A phenylalanine sits midway along a helix of the target, a PLU-1-like domain protein from Leptospiraceae, in a largely helical site where hydrophobic side chains are interspersed with charged ones. A 67-residue minibinder was altered against this site in rounds, each starting from the best design so far and judged against it. Every structure and outcome here reflects how a computer model saw the interface, and none was measured in a laboratory.

Target: MELPELETYFQTLTDLTDAIAVVNSPYESDFDFDIRQLEQYFADITSRPWETSDRDYFNLFSSHFTFHTKIVEEIIHEARRVLMPERRTYVKRLVAYHKHAEEWFAELQKKRRQFSQKDMVTA

Starting binder: LLRILLLFKSRRERRRMKEKLRREWRESFREKMELLKKFPNKEVAERLRKFLEKQFEKREKEFDSFD

Computed backbone of the complex, before any changes:
Amino acid sequence: MELPELETYFQTLTDLTDAIAVVNSPYESDFDFDIRQLEQYFADITSRPWETSDRDYFNLFSSHFTFHTKIVEEIIHEARRVLMPERRTYVKRLVAYHKHAEEWFAELQKKRRQFSQKDMVTA
Amino acid sequence: LLRILLLFKSRRERRRMKEKLRREWRESFREKMELLKKFPNKEVAERLRKFLEKQFEKREKEFDSFD
Repeated sequence: MELPELETYFQTLTDLTDAIAVVNSPYESDFDFDIRQLEQYFADITSRPWETSDRDYFNLFSSHFTFHTKIVEEIIHEARRVLMPERRTYVKRLVAYHKHAEEWFAELQKKRRQFSQKDMVTA
Repeated sequence: LLRILLLFKSRRERRRMKEKLRREWRESFREKMELLKKFPNKEVAERLRKFLEKQFEKREKEFDSFD
């Protein structure tokens, strides 16, 4: 993974968190592009063999991603508590996104563990 | 970042949530800085550090603006 690509994914997570936090936005398209970018990142990094640099990049990404998912959880909780009917579809989509994001992240953590085991054997 | 999380809370609840979020953000930042110390490519680490420091300062200003 190249450095500009990693910076883009950090910025995408930041932008997605901010877009999701907008209370009055009815438009799902405000963050659909960012979600697709993250999905592409997870698919790309999962499908190819890792080098040591990929593990280092993922360690850094995972710290930022963990903060993002925690914020998404809090947003979902608050949106349900406030009972905003005009945002019911939006909340359903956030819940689906959060579930997929956690699943994607779990797969990458599994790959990191496998890489560490392989690296230990070949050392 | 803070809008929906704080908009519908009492003053006490807003303060507690803000303190929680700020603590978590700072811990995430410190963790990333420690990881960058271990990066083998120092030019890459320097560029990433500057990028992340800029994001951190932006968020710190956001936290400072909420009472």

The binder began with a hydrophobic N-terminal loop lying against the target's Ala21, Val23, Ile75 and Val82. Its first helix ran past the target's Phe67, Ser63 and Leu60, and its second past Leu3, Phe10 and Asp18.

The first round made the change R47G, which was predicted to leave binding about the same. In the binder's second helix, Arg47 had rested on the target's Leu3 and formed a salt bridge with Glu7, whereas glycine hardly reached either. That charge pair seemed dispensable, and the starting design stayed in place.

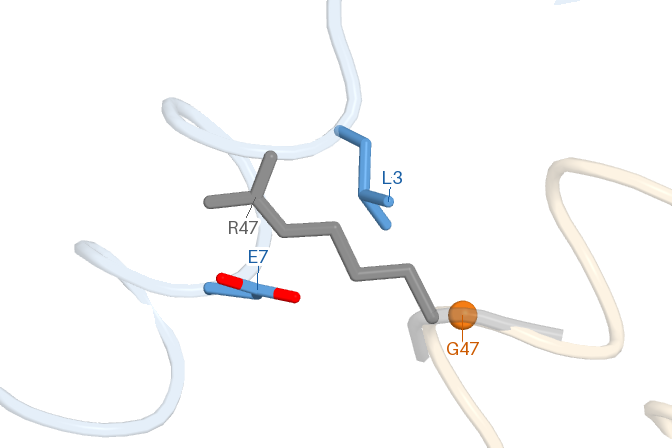
R47G beside the target's Leu3 and Glu7, with the old side chain in gray, the new one in orange and target residues in blue. Dashes in these pictures mark polar contacts in a single prediction; the discussion ignores those that don't recur across predictions.

Next came W25Y with K42P, and the result was expected to be a stronger binder. In the first helix, Trp25 had touched the target's His64 and Phe67; the smaller tyrosine kept only Phe67. Position 42 had no lasting target contact as lysine or proline, although proline can suit the start of a helix. Neither change could be credited alone, and both were carried forward.

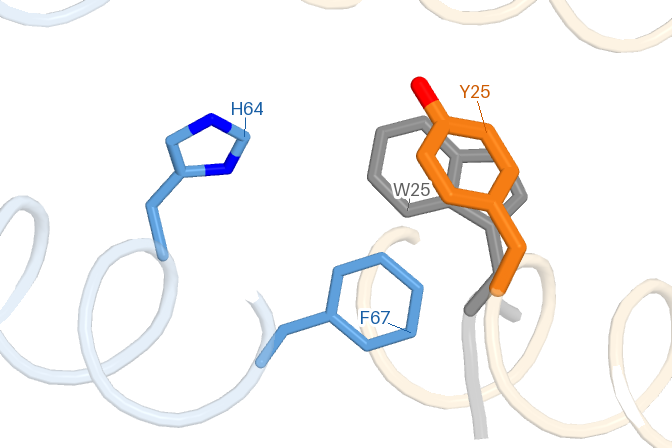
W25Y with the target's His64 and Phe67.

L48K was predicted to weaken binding. The binder's Leu48 had packed against the target's Leu3 and Leu6, and lysine left them for a salt bridge with Glu7. Far away, the binder's Ile4 lost its hold on the target's Ala21 and Val23. A charge pair was probably poor compensation for uncovering a hydrophobic patch, and leucine stayed.

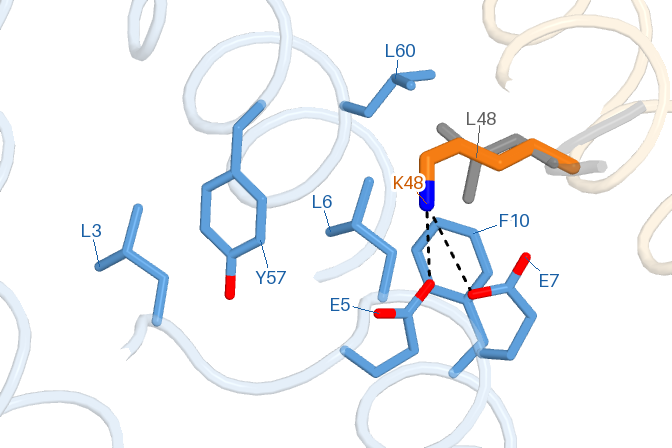
L48K among target residues including Leu3, Leu6 and Glu7.

The pair V44L and R47F was predicted to impair binding. Leu44 met the same target residues as valine had, Leu3 and Tyr57, while Phe47 lay against Leu3 and Glu7 without the salt bridge. The binder's Leu5 also slipped off the target's Glu74 and Ile75. Since glycine had been tolerated at 47, added bulk was a likelier cause than lost charge, but the two changes were not separated and neither was kept.

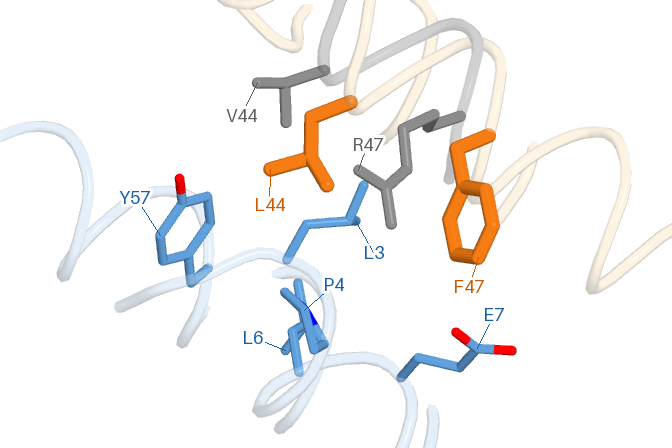
V44L and R47F near the target's Leu3, Glu7 and Tyr57.

With F56L, the design was expected to be a much stronger binder. Neither phenylalanine nor leucine at this second-helix position made steady contact with the target, and the only gain was distant, between the binder's Leu5 and the target's Glu78. The contacts did not explain so large an effect; leucine may have helped the binder's own helices settle together. This became the best design so far.

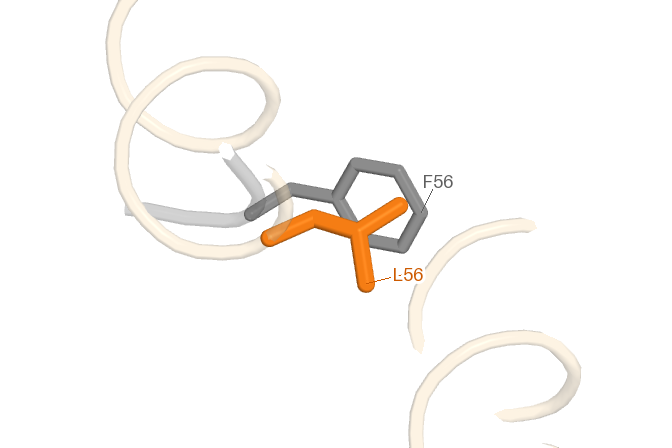
F56L, with no target residue close enough to be drawn.

Q55L made little difference to predicted binding. The binder's Gln55 had hydrogen-bonded to the target's Thr14, while leucine, which has no polar group to offer, only grazed Thr14 and His64. Contacts elsewhere shifted in both directions. The hydrogen bond appeared nonessential, but with nothing gained, glutamine remained.

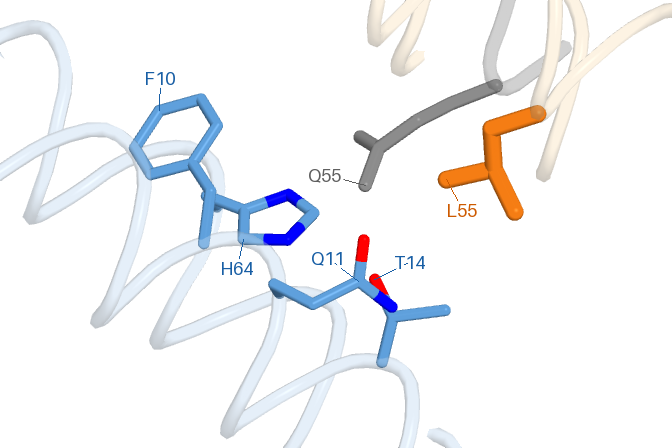
Q55L near the target's Thr14 and His64.

In the following round, S28N was predicted to strengthen binding. Ser28, in the binder's first helix, had simply rested against the target's Phe67. Asparagine kept that contact and hydrogen-bonded to both the side chain and the backbone of the target's Ser63, while the binder's Glu24 also settled against Phe67. The longer amide evidently reached polar partners that serine could not, and it was adopted.

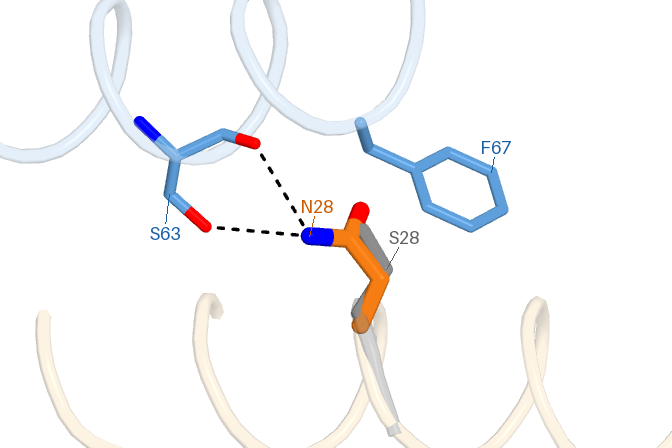
S28N with the target's Ser63 and Phe67.

Predicted binding was essentially unchanged by P40E. In the loop between the binder's helices, Pro40 had leaned on the target's Asp56. Glutamate touched the target's Thr52 and made a backbone hydrogen bond with Asp56. The new bond brought no evident advantage, perhaps because the loop also lost proline's rigidity, and the change was set aside.

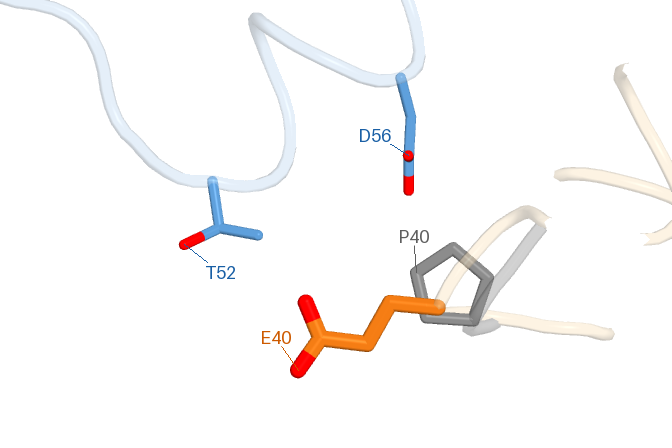
P40E beside the target's Thr52 and Asp56.

R59N gave what was expected to be a weaker binder. Arg59, in the second helix, had formed a salt bridge with the target's Asp18, and the short, neutral asparagine found no steady partner. The binder's Leu7 also lost contact with the target's Arg81 and Val82. Unlike the charge pair at position 47, this one seemed to matter, so arginine was retained.

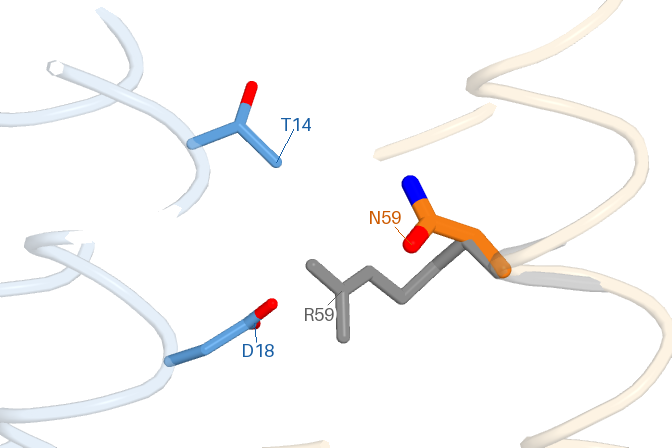
R59N near the target's Thr14 and Asp18.

Together, F8Y and L35W were predicted neither to improve nor to impair binding. In the N-terminal loop, Tyr8 added the target's Val23 to the Val82 contact that phenylalanine had made, but the neighboring Leu7 lost Arg81 and Val82. In the first helix, Trp35 kept the target's Asn59 and gave up Leu60. The larger rings appeared to rearrange contacts without net benefit, and neither was taken up.

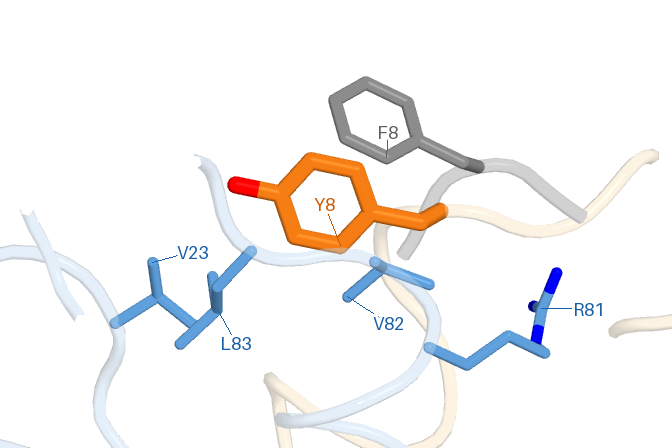
F8Y with the target's Val23, Arg81, Val82 and Leu83.

Combining L5F with F8G was predicted to improve binding. Phe5 lay against the same target residues as leucine had, Glu74, Ile75 and Glu78, while Gly8 surrendered Val82 and only brushed Arg81. The binder's Leu48 also gained the target's Tyr57. A broader ring may have covered the target helix better, or glycine may have let the loop relax; the round could not distinguish these. Both changes joined the best design so far.

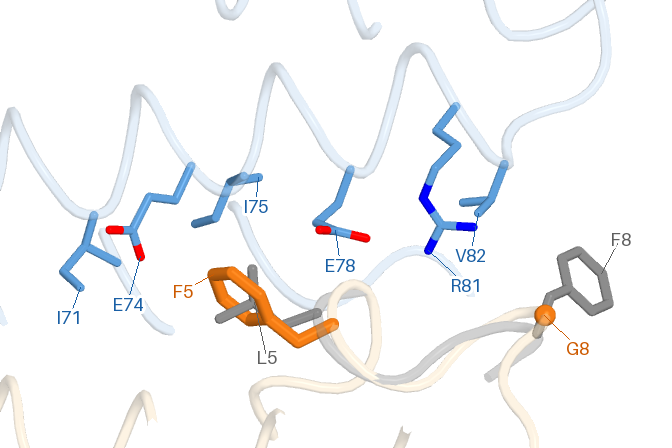
L5F and F8G near the target's Glu74, Ile75, Glu78, Arg81 and Val82.

R3Y had no appreciable effect on predicted binding. The binder's Arg3 had made a backbone-to-backbone hydrogen bond with the target's Ala21, which tyrosine scarcely touched. The neighboring Ile4 kept its own backbone bond to Ala21, which may have been enough to secure the loop. Arginine stayed.

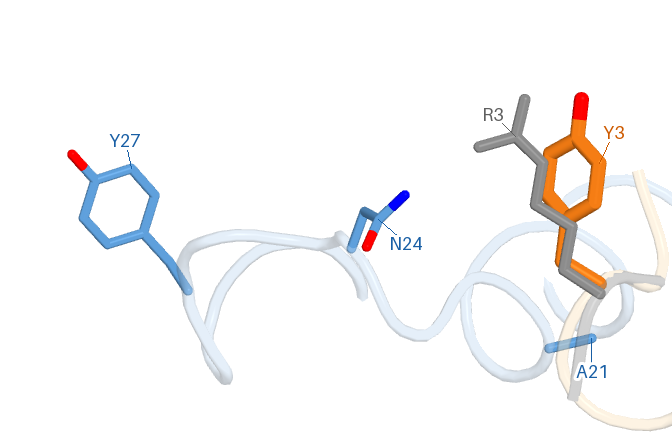
R3Y near the target's Ala21, Asn24 and Tyr27.

L36P was predicted to weaken binding greatly. Leu36 had packed on the target's Leu60, and proline made no stable contact. Further back along the binder's first helix, Asn28 and Glu31 lost hydrogen bonds to the target's Ser63, and Glu24 lost its salt bridge with Lys70. Proline lacks the backbone NH that a helix needs, so a distorted helix probably spread the damage. The change was discarded.

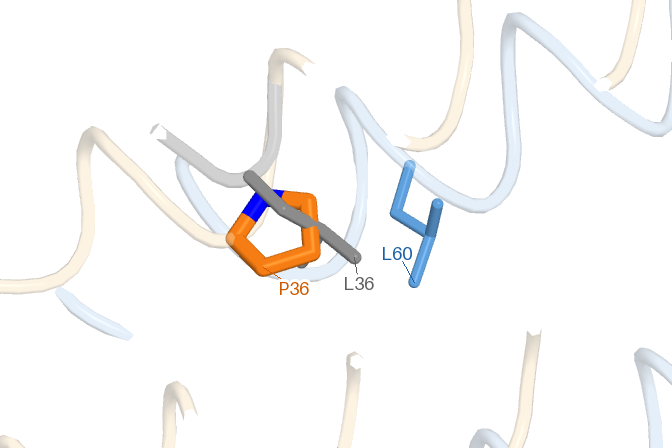
L36P with the target's Leu60.

A design carrying L2V and L21F was expected to be a weaker binder. Position 2, in the binder's loop, moved from the target's Ala21 to Ile75. In the first helix, Phe21 packed on the target's Ile71, which leucine had only skimmed. Meanwhile the binder's Ile4 lost its backbone bond to Ala21, suggesting a displaced loop, though either change could have been responsible. Both leucines remained.

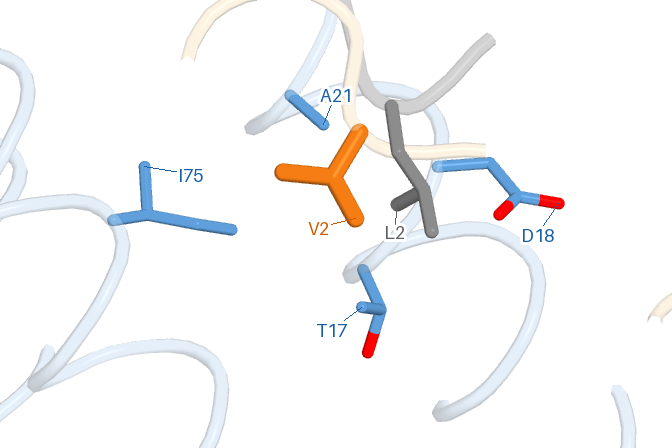
L2V near the target's Ala21 and Ile75.

With R3N, binding was predicted to hold roughly steady. Asparagine preserved the backbone bond to the target's Ala21 and added a hydrogen bond to the backbone of Val23. Arginine, tyrosine and asparagine had now fared alike, so this position seemed fairly indifferent to its side chain, and it was left as it was.

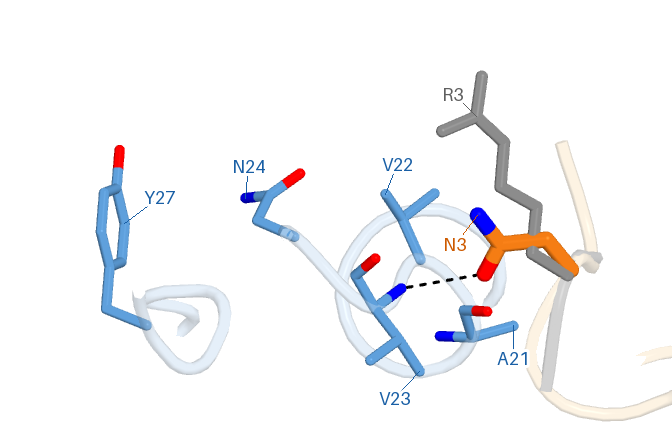
R3N beside the target's Ala21, Val22 and Val23.

Y25L was predicted to impair binding. By this stage the binder's Tyr25 spanned the target's Phe67 and Ile71, whereas leucine reached only Phe67. The binder's Glu24 also came off Phe67, and Ile4 lost its backbone bond to the target's Ala21. An aromatic ring probably filled this broad surface better than a branched aliphatic chain, and tyrosine was kept.

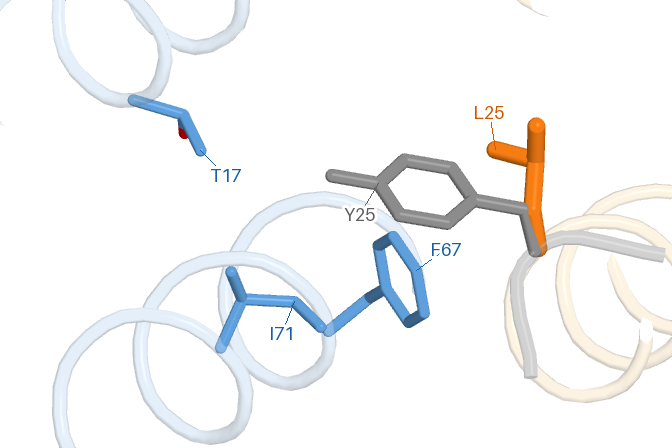
Y25L with the target's Thr17, Phe67 and Ile71.

L1F and L21A, made together, were predicted to weaken binding. At the binder's N-terminus, phenylalanine packed against the target's Thr17, Ala21 and Ile71, where leucine had made only glancing contacts. Ala21 of the binder lost leucine's light touch on the target's Ile71 and Glu74. The added packing did not yield a net gain, and the contacts left the cause unclear. Neither change was carried forward.

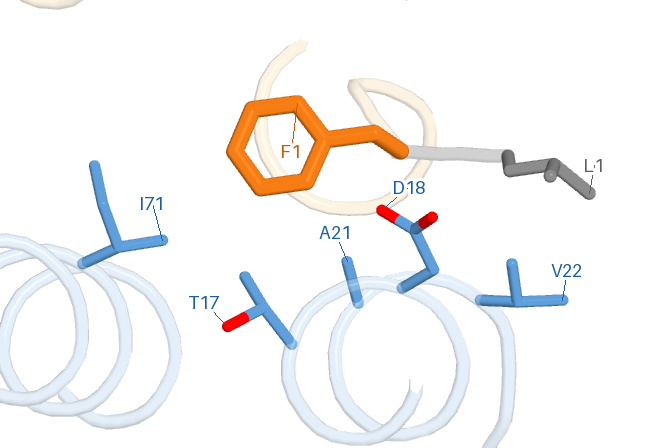
L1F near the target's Thr17, Ala21 and Ile71.

After F5R, the design was expected to be a weaker binder. Arginine still lay against the target's Ile75 and Glu78, but it lost Glu74 and formed no salt bridge with either glutamate. Despite its acidic neighbors, this loop position seemed to favor a hydrophobic side chain over Ile75, so phenylalanine stayed.

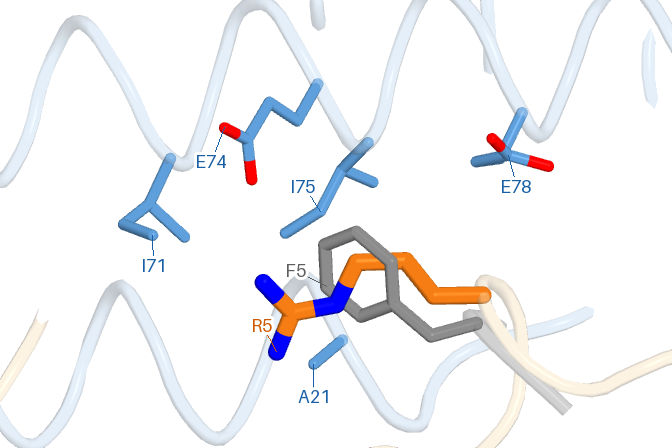
F5R with the target's Glu74, Ile75 and Glu78.

The best design overall carried L5F, F8G, W25Y, S28N, K42P and F56L. It was expected to be a far stronger binder than the starting design, and its interface was modelled with confidence.

Final binder: LLRIFLLGKSRRERRRMKEKLRREYRENFREKMELLKKFPNPEVAERLRKFLEKQLEKREKEFDSFD

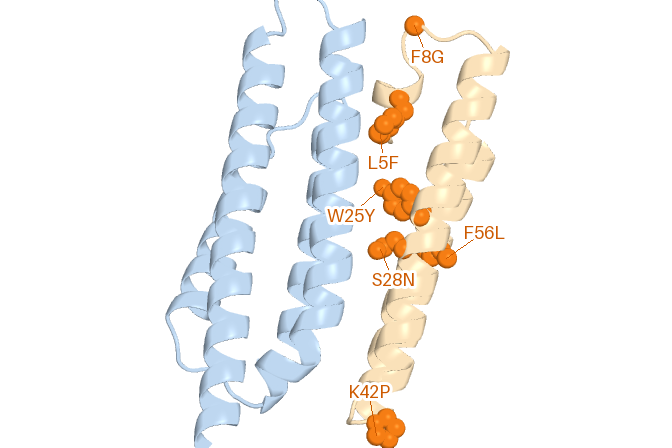
The final complex, with the target in pale blue, the binder in pale orange and the side chains that differ from the start as orange spheres.

Taken together, the predictions favored hydrophobic cover along this site. In the binder's loop, that meant Ile4 among the target's Ala21, Val23 and Ile75, with its backbone bonded to Ala21, and a nonpolar residue such as Phe5 over Ile75. Along the helices, it meant an aromatic ring at 25 across the target's Phe67 and Ile71, leucine at 36 against Leu60, and leucine at 48 against Leu3 and Leu6.

The polar groups with the clearest predicted value were the binder's Asn28, bonded to the target's Ser63, and Arg59, paired with Asp18. Leucine was strongly favored over phenylalanine at 56 without touching the target, while binder positions 3, 40, 47 and 55 tolerated substitution. The predictions argued against proline within the first helix, positive charge at 5 or 48, and enlarging 44 and 47 together.